Editing an antibody Fv against an Elstera PepSY domain-containing protein

We start with an antibody Fv that sits mainly on the strands of its target, a PepSY domain-containing protein from Elstera. Every structure and outcome here is computed, and none has been checked by experiment.

Target sequence: MLRFASAALALTLIAGGASAATLCKPAATPVSEDSVREMLTGKGYKDLKFGKDDGCMEAKGHNAAGKRVEIYIDPANGQIVKVKGE

Starting design: VH: QVQLQESGPGLVKPSETLSLTCTVSGGSISRDDWSWIRQPPGKGLEWIGYIYSSGSTKYNPSLKSRVTISVDTSKKQFSLKLSSVTAADTAVYYCARDDGKRTFDGLDIWGQGTMVTVSS VL: QSALTQPASVSGSPGQSITISCTGTSSDVSSLEYVSWYQQHPGKAPKFMIYDVSKRYSGVSNRFSGSKSGNTASLTISGLQAEDEADYYCSSFDDNDNGAFGGGTKLTVL

Structure prediction before any mutation:
């Protein structure tokens, strides 16, 4: 009886590269949404909406050129960690 | 629970302006983005435009010259004006919300729709 | 013509899986970064199902899943039920932030 359970490759999944960590660590006292909005607006971003993703504060809106962007902010210090769409 | 309700005349004469109001209840109107969508009878959905919480607007290019969307935050209302209507503007008109606190980039709450007929 | 192309209809039997495609037909929507899916039963407003390609809206059954590959997004409905018979629309945005809906797909449950 031949079985392909060598999908043991199982192994497989085995390639242990699994990412267990989120992009940001949650903060006990996160920076305020209004302070981040002020900073991003000063950089030319507009139409901002705020949520949470991947442990980060997430802002979605438009850059100065009118392109739709997603901005990831470290909730502990208010620094931009990543920007998508630029 | 946030609810949206469209209101306005169901019959509009050709060449006149179609004017609709969406009333928001059960929540705040600030910080969200708002949209108008229409659906001609038996046809698909057509995006008309957005008004963002900033007050900026974005309109469907095919309608842009005839469309105005505005917000009255004190009345918890936003409105649509579509000028110079023809029979091709006959449709069910929906208002909808893009929740500013959840960043969906999608329309999570819709009104039940109102039929507008353009006819002499 | 819509910038997002969907098949006009699809069908399946109860308990099976079906997939509805949504293909960007212009360079302006080829990225499909912001795909959402809506379900519409006759005489009802559309219902928000999927956003950001693959994220389910609150209360949506896990029988509904979304994905994309290249310039095509897909909605998959597993364990097909009679209540799934409806029209389905994809939606996205182009590089100039112009919104678009697909032409819609009528799902028939046989």
């Amino acid at each position: 009886m031949l079985r392909f359970a060598s999908a043991a490759l199982a192994l497989t999944l085995i390639a242990g590269g699994a990412s267990a960590a989120t992009l940001c660590k949650p903060a006990a006292t996160p920076v305020s949404e209004d302070s981040v909005r002020e900073m991003l607006t000063g950089k030319g971003y507009k139409d901002l909406k705020f949520g949470k993703d991947d442990g980060c504060m997430e802002a979605k809106g438009h850059n100065a050129a009118g392109k739709r962007v997603e901005i990831y902010i470290d909730p502990a210090n208010g620094q931009i960690v990543k920007v998508k769409g630029e | 629970q946030v609810q949206l309700q469209e209101s306005g005349p169901g019959l509009v004469k050709p060449s006149e302006t179609l004017s609709l109001t969406c009333t928001v209840s059960g929540g705040s109107i600030s910080r969200d983005d708002w949209s108008w969508i229409r659906q001609p009878p038996g046809k698909g959905l057509e995006w008309i435009g957005y008004i963002y919480s900033s007050g900026s607007t974005k309109y469907n290019p095919s309608l842009k010259s005839r469309v105005t969307i505005s917000v009255d935050t004190s009345k918890k209302q936003f409105s649509l004006k579509l000028s110079s209507v023809t029979a091709a503007d006959t449709a069910v008109y929906y208002c909808a919300r893009d929740d500013g606190k959840r960043t969906f980039d999608g329309l999570d709450i819709w009104g039940q729709g109102t039929m507008v007929t353009v006819s002499s | 013509q819509s910038a997002l192309t969907q098949p006009a209809s699809v069908s399946g039997s109860p308990g099976q899986s079906i997939t509805i495609s949504c293909t960007g037909t212009s360079s302006d929507v080829s990225s499909l970064e912001y795909v959402s899916w809506y379900q519409q039963h006759p005489g009802k407003a559309p219902k928000f199902m999927i956003y950001d390609v693959s994220k389910r809206y609150s209360g949506v059954s896990n029988r509904f899943s979304g994905s994309k590959s290249g310039n095509t997004a897909s909605l998959t409905i597993s364990g097909l039920q009679a209540e799934d018979e409806a029209d389905y629309y994809c939606s996205s945005f182009d590089d100039n932030d112009n919104g678009a809906f697909g032409g819609g797909t009528k799902l028939t449950v046989l």

HC and LC mark the binder's heavy and light chains, each numbered sequentially; residues without a chain label belong to the target. HC Tyr52, HC Ser54 and HC Ser56 surround Asp47, while HC Asp33, HC Asp98 and HC Asp105 form salt bridges with Lys49. HC Asp105 also reaches Lys60 and Arg68, and LC Tyr34, LC Phe93 and LC Asp97 gather around that arginine. We compare each mutant with the best design so far, which we call the reference.

Mutant 1. With HC Arg31→Asn in CDR-H1, the binder is predicted to hold the target about as before. The arginine lies near the like charge of Arg37, whereas the asparagine just grazes Lys49. The pose shifts, gaining a salt bridge to Lys84 but losing bridges to Lys49 and Arg68, so gains and losses may cancel.

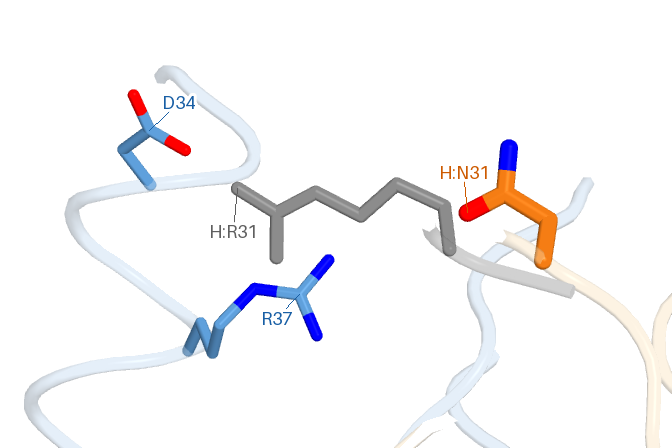
HC Arg31→Asn with target Asp34 and Arg37; in the close-ups, old side chains are gray, new ones orange and target residues blue. Only one of the repeated predictions is pictured each time, with dashes for its possible hydrogen bonds; only those that persist from model to model count as bonds in the text.

Mutant 2. Pairing HC Tyr52→Asn with HC Gly106→Ser hurts predicted binding. The CDR-H2 tyrosine rests against Asp47 and His62, while the CDR-H3 glycine has no steady contact. The mutant finds no reliable pose, so we cannot tell whether lost packing or a less flexible loop is responsible.

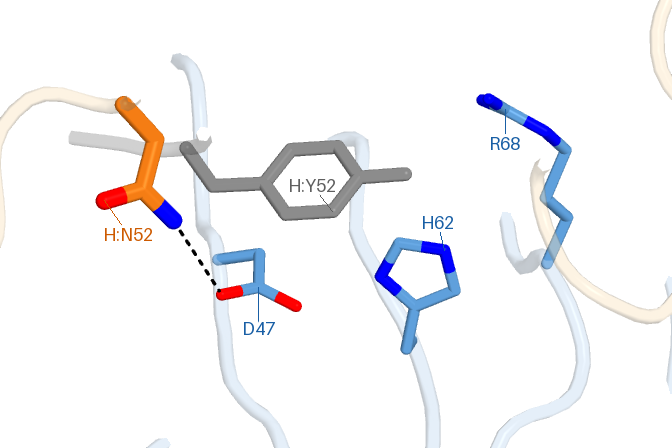
HC Tyr52→Asn with target Asp47, His62 and Arg68.

Mutant 3. HC Ser56→Thr plus LC Tyr34→Trp, against the reference: much stronger in the prediction. The threonine keeps the hydrogen bond to Asp47 and adds packing. In CDR-L1, the tyrosine covers Arg68 and Glu70, whereas the broader tryptophan spans Arg68, Val69, Lys84 and Gly85. The pose shifts, giving up some Lys49 contact as LC Asp52 pairs with Lys84 and LC Asp95 with Lys67. Either edit could contribute, and both enter the reference.

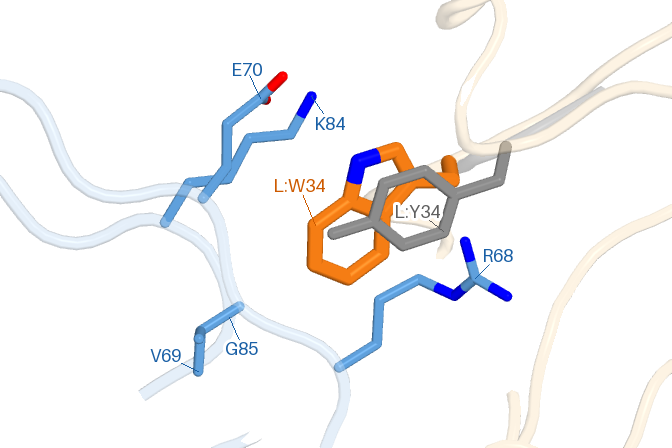
LC Tyr34→Trp with target Arg68, Val69, Glu70, Lys84 and Gly85.

Mutant 4. If we introduce LC Glu33→Arg and LC Trp34→Tyr, predicted binding weakens sharply. Both original residues lie against Lys84, and the mutant has no dependable pose. Placing a positive charge beside that lysine while shrinking the neighboring ring plausibly undermines the patch, though we cannot separate the two effects.

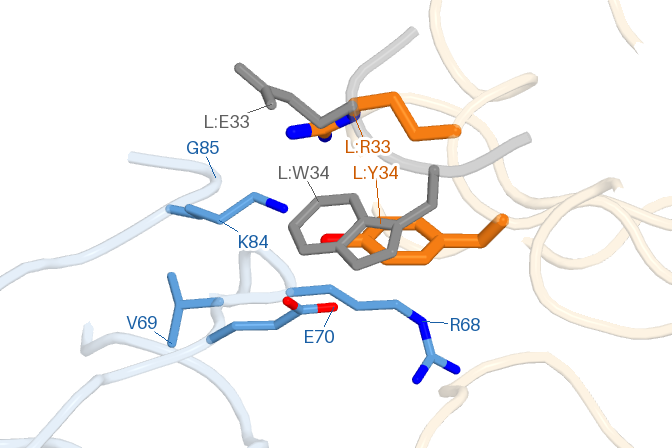
LC Trp34→Tyr and LC Glu33→Arg with target Arg68, Val69, Glu70, Lys84 and Gly85.

Mutant 5. Once HC Arg31→Lys and HC Arg102→Gly are adopted, the modelled binder holds more loosely. HC position 31 skims Lys49 either way. In CDR-H3, the glycine replaces a faint touch on Lys60 with a backbone hydrogen bond, and LC Trp34 gains contact with Glu70. These contacts do not explain the decline.

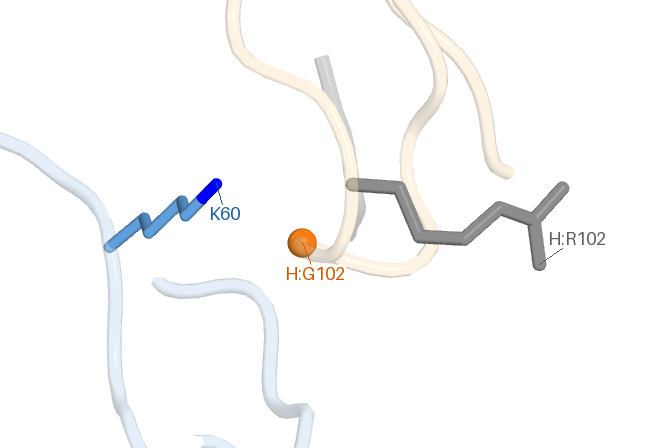
HC Arg102→Gly with target Lys60.

Mutant 6. The combination of HC Thr56→Lys and HC Gly100→Gln badly hurts predicted binding. The lysine makes a salt bridge to Asp47, and the glutamine packs against Lys49, which the glycine only brushes. But the threonine's hydrogen bond and packing go, as does the bond from HC Ser54. Asp47 may prefer short hydroxyl partners to a long, flexible cation, or CDR-H3 may need its glycine.

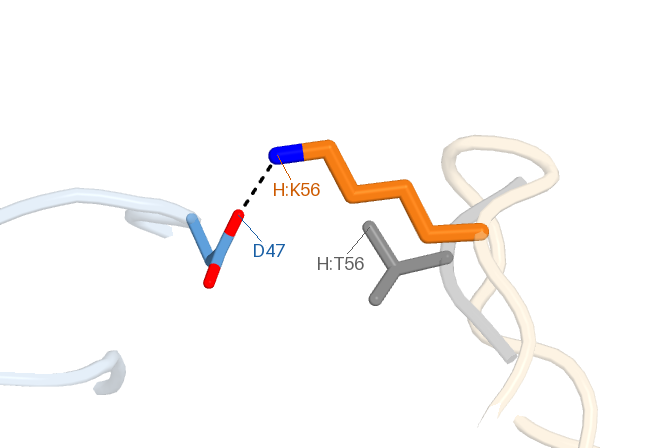
HC Thr56→Lys with target Asp47, the old binder laid onto the new pose.

Mutant 7. HC Tyr50→Ala with HC Tyr52→His, compared with the reference, is computed to be weaker. HC position 50 loses its slight contact with Arg68. The histidine stays against Asp47 but lacks the old tyrosine's hydrogen bonds to His62 and Arg68, and the Lys67 salt bridge also disappears. Removing both tyrosines may leave too little support around His62.

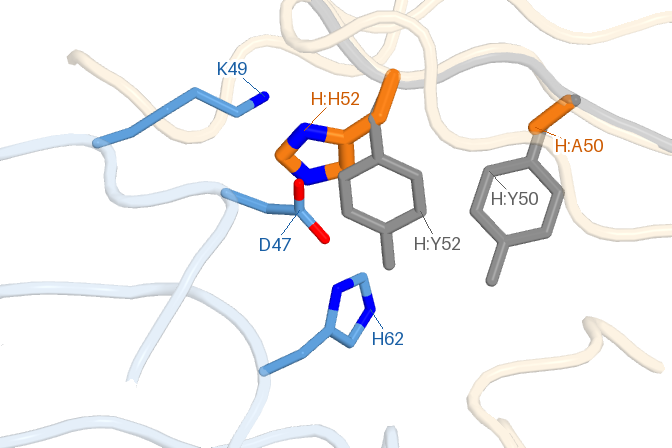
HC Tyr52→His and HC Tyr50→Ala with target Asp47, Lys49 and His62, the old binder laid onto the new pose.

Mutant 8. If HC Arg102→Phe goes in alone, binding is expected to weaken. The arginine hardly reaches Lys60, and the phenylalanine finds no steady partner. Elsewhere, LC Trp34 gains a hydrogen bond to Glu70, but LC Asp95 lets go of Lys67. With so little direct contact, the arginine probably matters indirectly, perhaps through loop shape or overall charge.

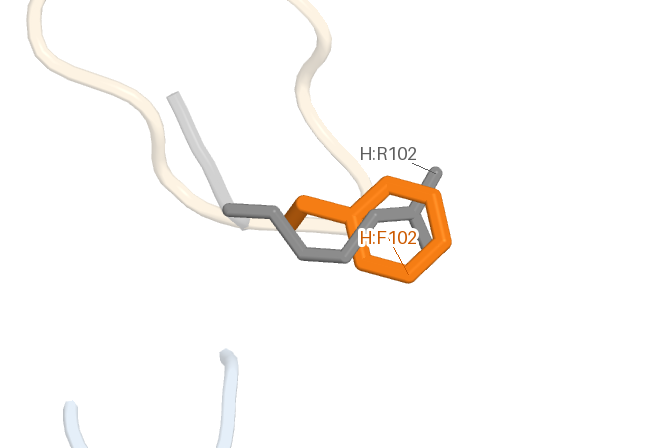
HC Arg102→Phe, with the old binder laid onto the new pose and no target residue close enough to draw.

Mutant 9. With LC Phe93→Asp and LC Asp97→Thr in CDR-L3, the binder is predicted to grip far more loosely. Originally, the ring lies against Arg68, while the aspartate forms a salt bridge to it and a hydrogen bond to His62. The mutant has no convincing pose. Moving the acid along the loop apparently cannot replace that arrangement.

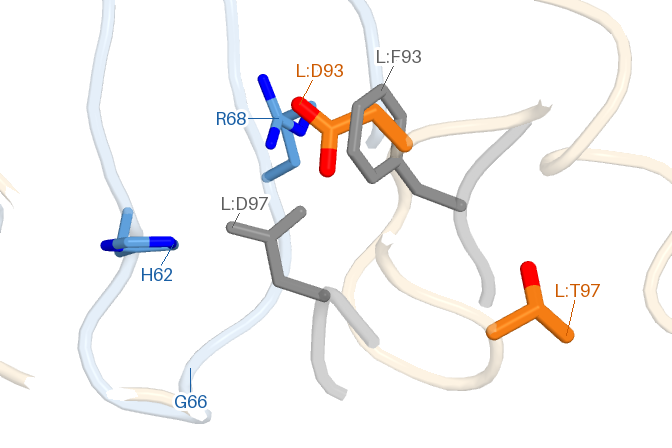
LC Asp97→Thr and LC Phe93→Asp with target His62, Gly66 and Arg68, the mutant laid onto the earlier pose.

Mutant 10. Making HC Arg102→Lys and LC Asp52→Tyr together does heavy damage to predicted binding, and no trustworthy pose emerges. The first edit keeps the charge at a marginal contact with Lys60. The second removes the CDR-L2 acid that pairs with Lys84, making it the likelier cause, though it is not tested alone.

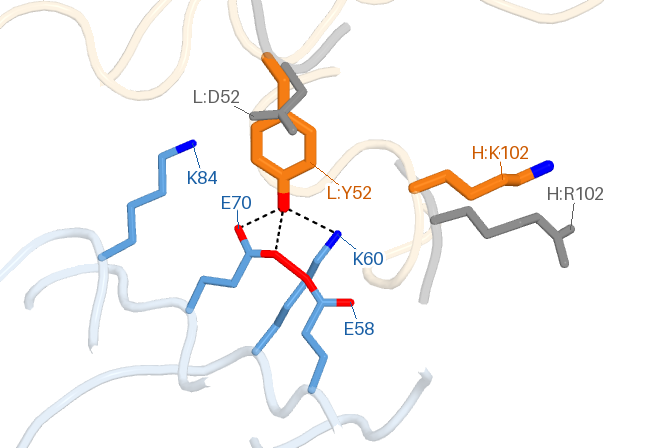
LC Asp52→Tyr and HC Arg102→Lys with target Glu58, Lys60, Glu70 and Lys84.

Mutant 11. HC Tyr52→Leu versus the reference: stronger, by prediction. The leucine keeps the packing on Asp47 and gives up the bonds to His62 and Arg68. HC Tyr50 now hydrogen-bonds to His62, and LC Trp34 engages Glu70. A compact nonpolar group seems sufficient here when the neighboring tyrosine can take over; the earlier asparagine and histidine are more polar, and each comes with a second edit. The leucine joins the reference.

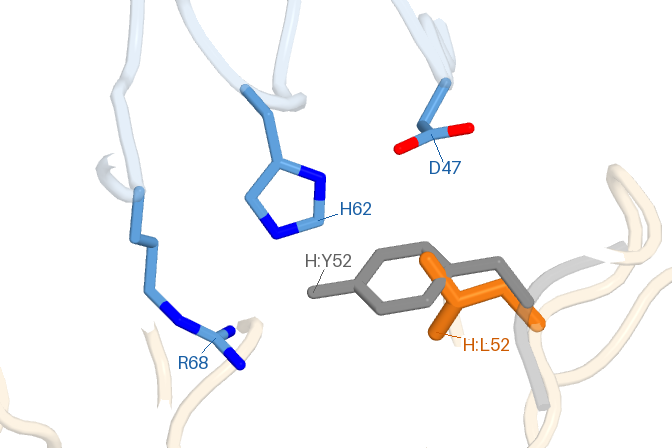
HC Tyr52→Leu with target Asp47, His62 and Arg68.

Mutant 12. If we add HC Tyr50→Ser and LC Asp95→Tyr, computed binding falls steeply. The serine appears too short to maintain the hydrogen bond to His62. The new tyrosine still lies against Lys67 but cannot form the aspartate's salt bridge. Two specific polar links vanish, and either could account for the drop.

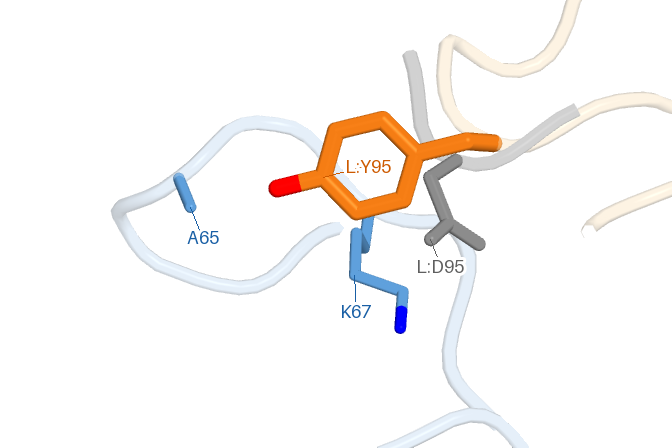
LC Asp95→Tyr with target Ala65 and Lys67.

Mutant 13. Once HC Phe104→Leu and LC Phe93→Tyr are in place, predicted binding is much as before. The CDR-H3 phenylalanine packs against Lys60, Gly61 and Arg68, with a backbone bond to Arg68; the leucine has only a backbone bond to Lys60. The tyrosine preserves the ring against Arg68, and added packing on Lys49 and Asp47 may compensate. The reference stands.

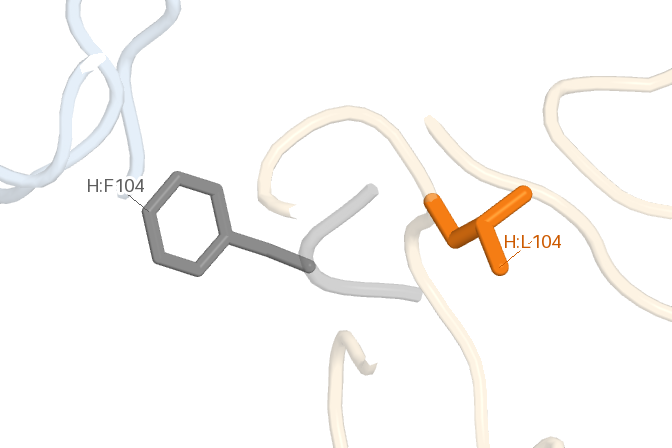
HC Phe104→Leu, with the old binder laid onto the new pose and no target residue close enough to draw.

Mutant 14. The pair HC Arg31→Lys and HC Arg102→Lys is neutral for predicted binding, so we keep the reference. HC position 31 still grazes Lys49, and the backbone bond to Lys60 passes from HC position 102 to HC Lys101. Beside the glycine and phenylalanine results, this suggests that a long, positive side chain suits HC position 102. It also points further toward LC Asp52→Tyr as the trouble in mutant 10.

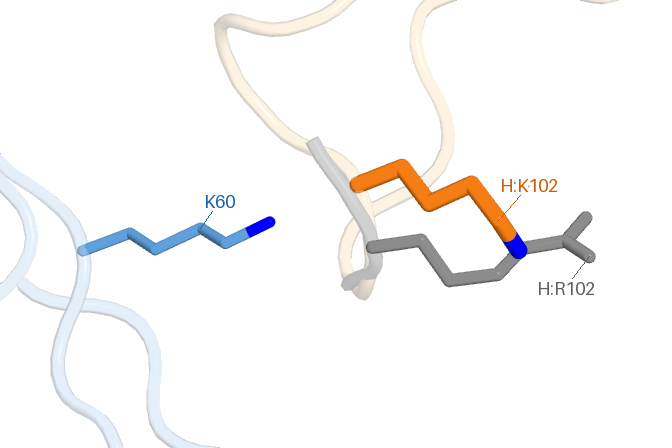
HC Arg102→Lys with target Lys60.

Mutant 15. HC Thr103→Phe plus LC Ser30→Gly, set against the reference, is predicted to be stronger. Where the threonine scarcely meets Lys60, the phenylalanine spreads across Lys49, Phe50, Gly51, Glu58 and Lys60. Glycine's missing side chain plausibly leaves room for a ring among the carbon stems of its charged neighbors. HC Asp98 also gains a salt bridge to Lys60. LC position 30 has no steady contact either way, so the ring is the likelier contributor, although untested alone. Both edits carry forward.

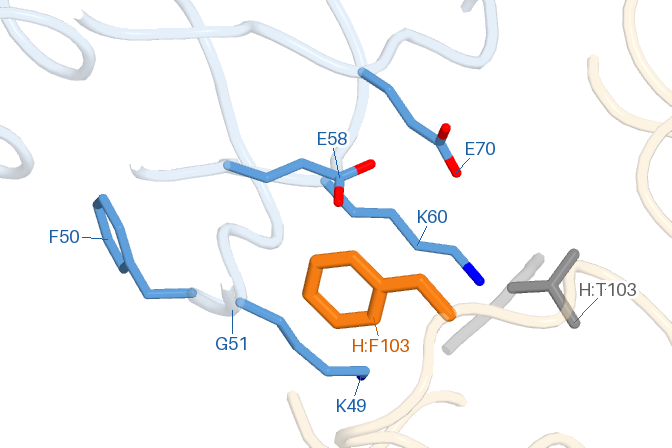
HC Thr103→Phe with target Lys49, Phe50, Gly51, Glu58, Lys60 and Glu70.

Mutant 16. If LC Asp97→Tyr is introduced, binding is expected to weaken greatly. The aspartate packs against His62 and Arg68, with a hydrogen bond to the first and a salt bridge to the second. With a bulky, neutral ring there, the model cannot settle on a pose. This single edit, consistent with mutant 9, suggests the site needs a small acid.

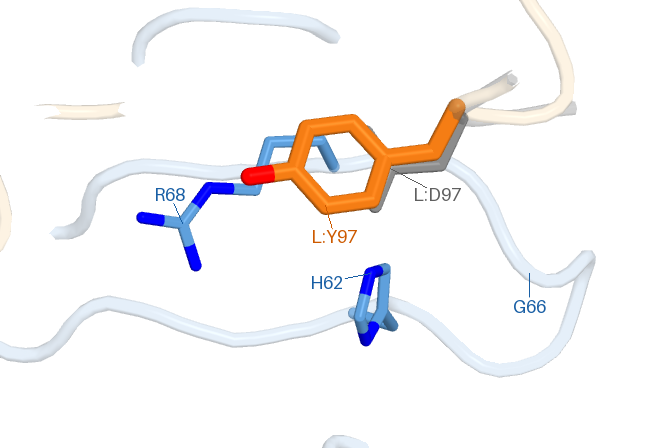
LC Asp97→Tyr with target His62, Gly66 and Arg68.

Our best design is therefore mutant 15, carrying HC Tyr52→Leu, HC Ser56→Thr, HC Thr103→Phe, LC Ser30→Gly and LC Tyr34→Trp. Its interface is confidently modelled, and it is predicted to bind far better than the start.

Final design: VH: QVQLQESGPGLVKPSETLSLTCTVSGGSISRDDWSWIRQPPGKGLEWIGYILSSGTTKYNPSLKSRVTISVDTSKKQFSLKLSSVTAADTAVYYCARDDGKRFFDGLDIWGQGTMVTVSS VL: QSALTQPASVSGSPGQSITISCTGTSSDVGSLEWVSWYQQHPGKAPKFMIYDVSKRYSGVSNRFSGSKSGNTASLTISGLQAEDEADYYCSSFDDNDNGAFGGGTKLTVL

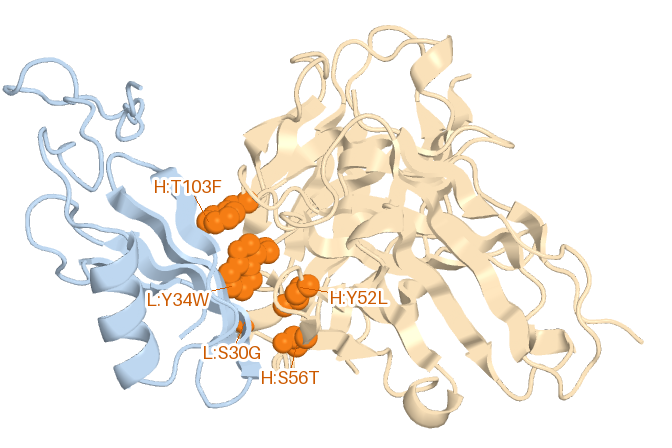
The final complex, with the target pale blue, the binder pale orange and side chains that differ from the start as orange spheres.

So what does this target want? The predictions favor acids facing its positive residues: most clearly LC Asp97 at Arg68, along with LC Asp95 at Lys67, LC Asp52 at Lys84, HC Asp33 at Lys49, and HC Asp98 and HC Asp105 at Lys60. They favor broad rings on the strands, with LC Trp34 between Arg68 and Lys84, HC Phe103 over Gly51 and an aromatic residue at LC position 93. Asp47 appears best served by the short hydroxyls of HC Ser54 and HC Thr56 beside nonpolar HC Leu52, leaving HC Tyr50 to bond with His62.

The predictions argue against trading the light chain's contact acids for tyrosine, shrinking HC Tyr50, or putting an uncharged residue at HC position 102. With less certainty, since the edits come in pairs, they also discourage long cations at HC position 56 and LC position 33.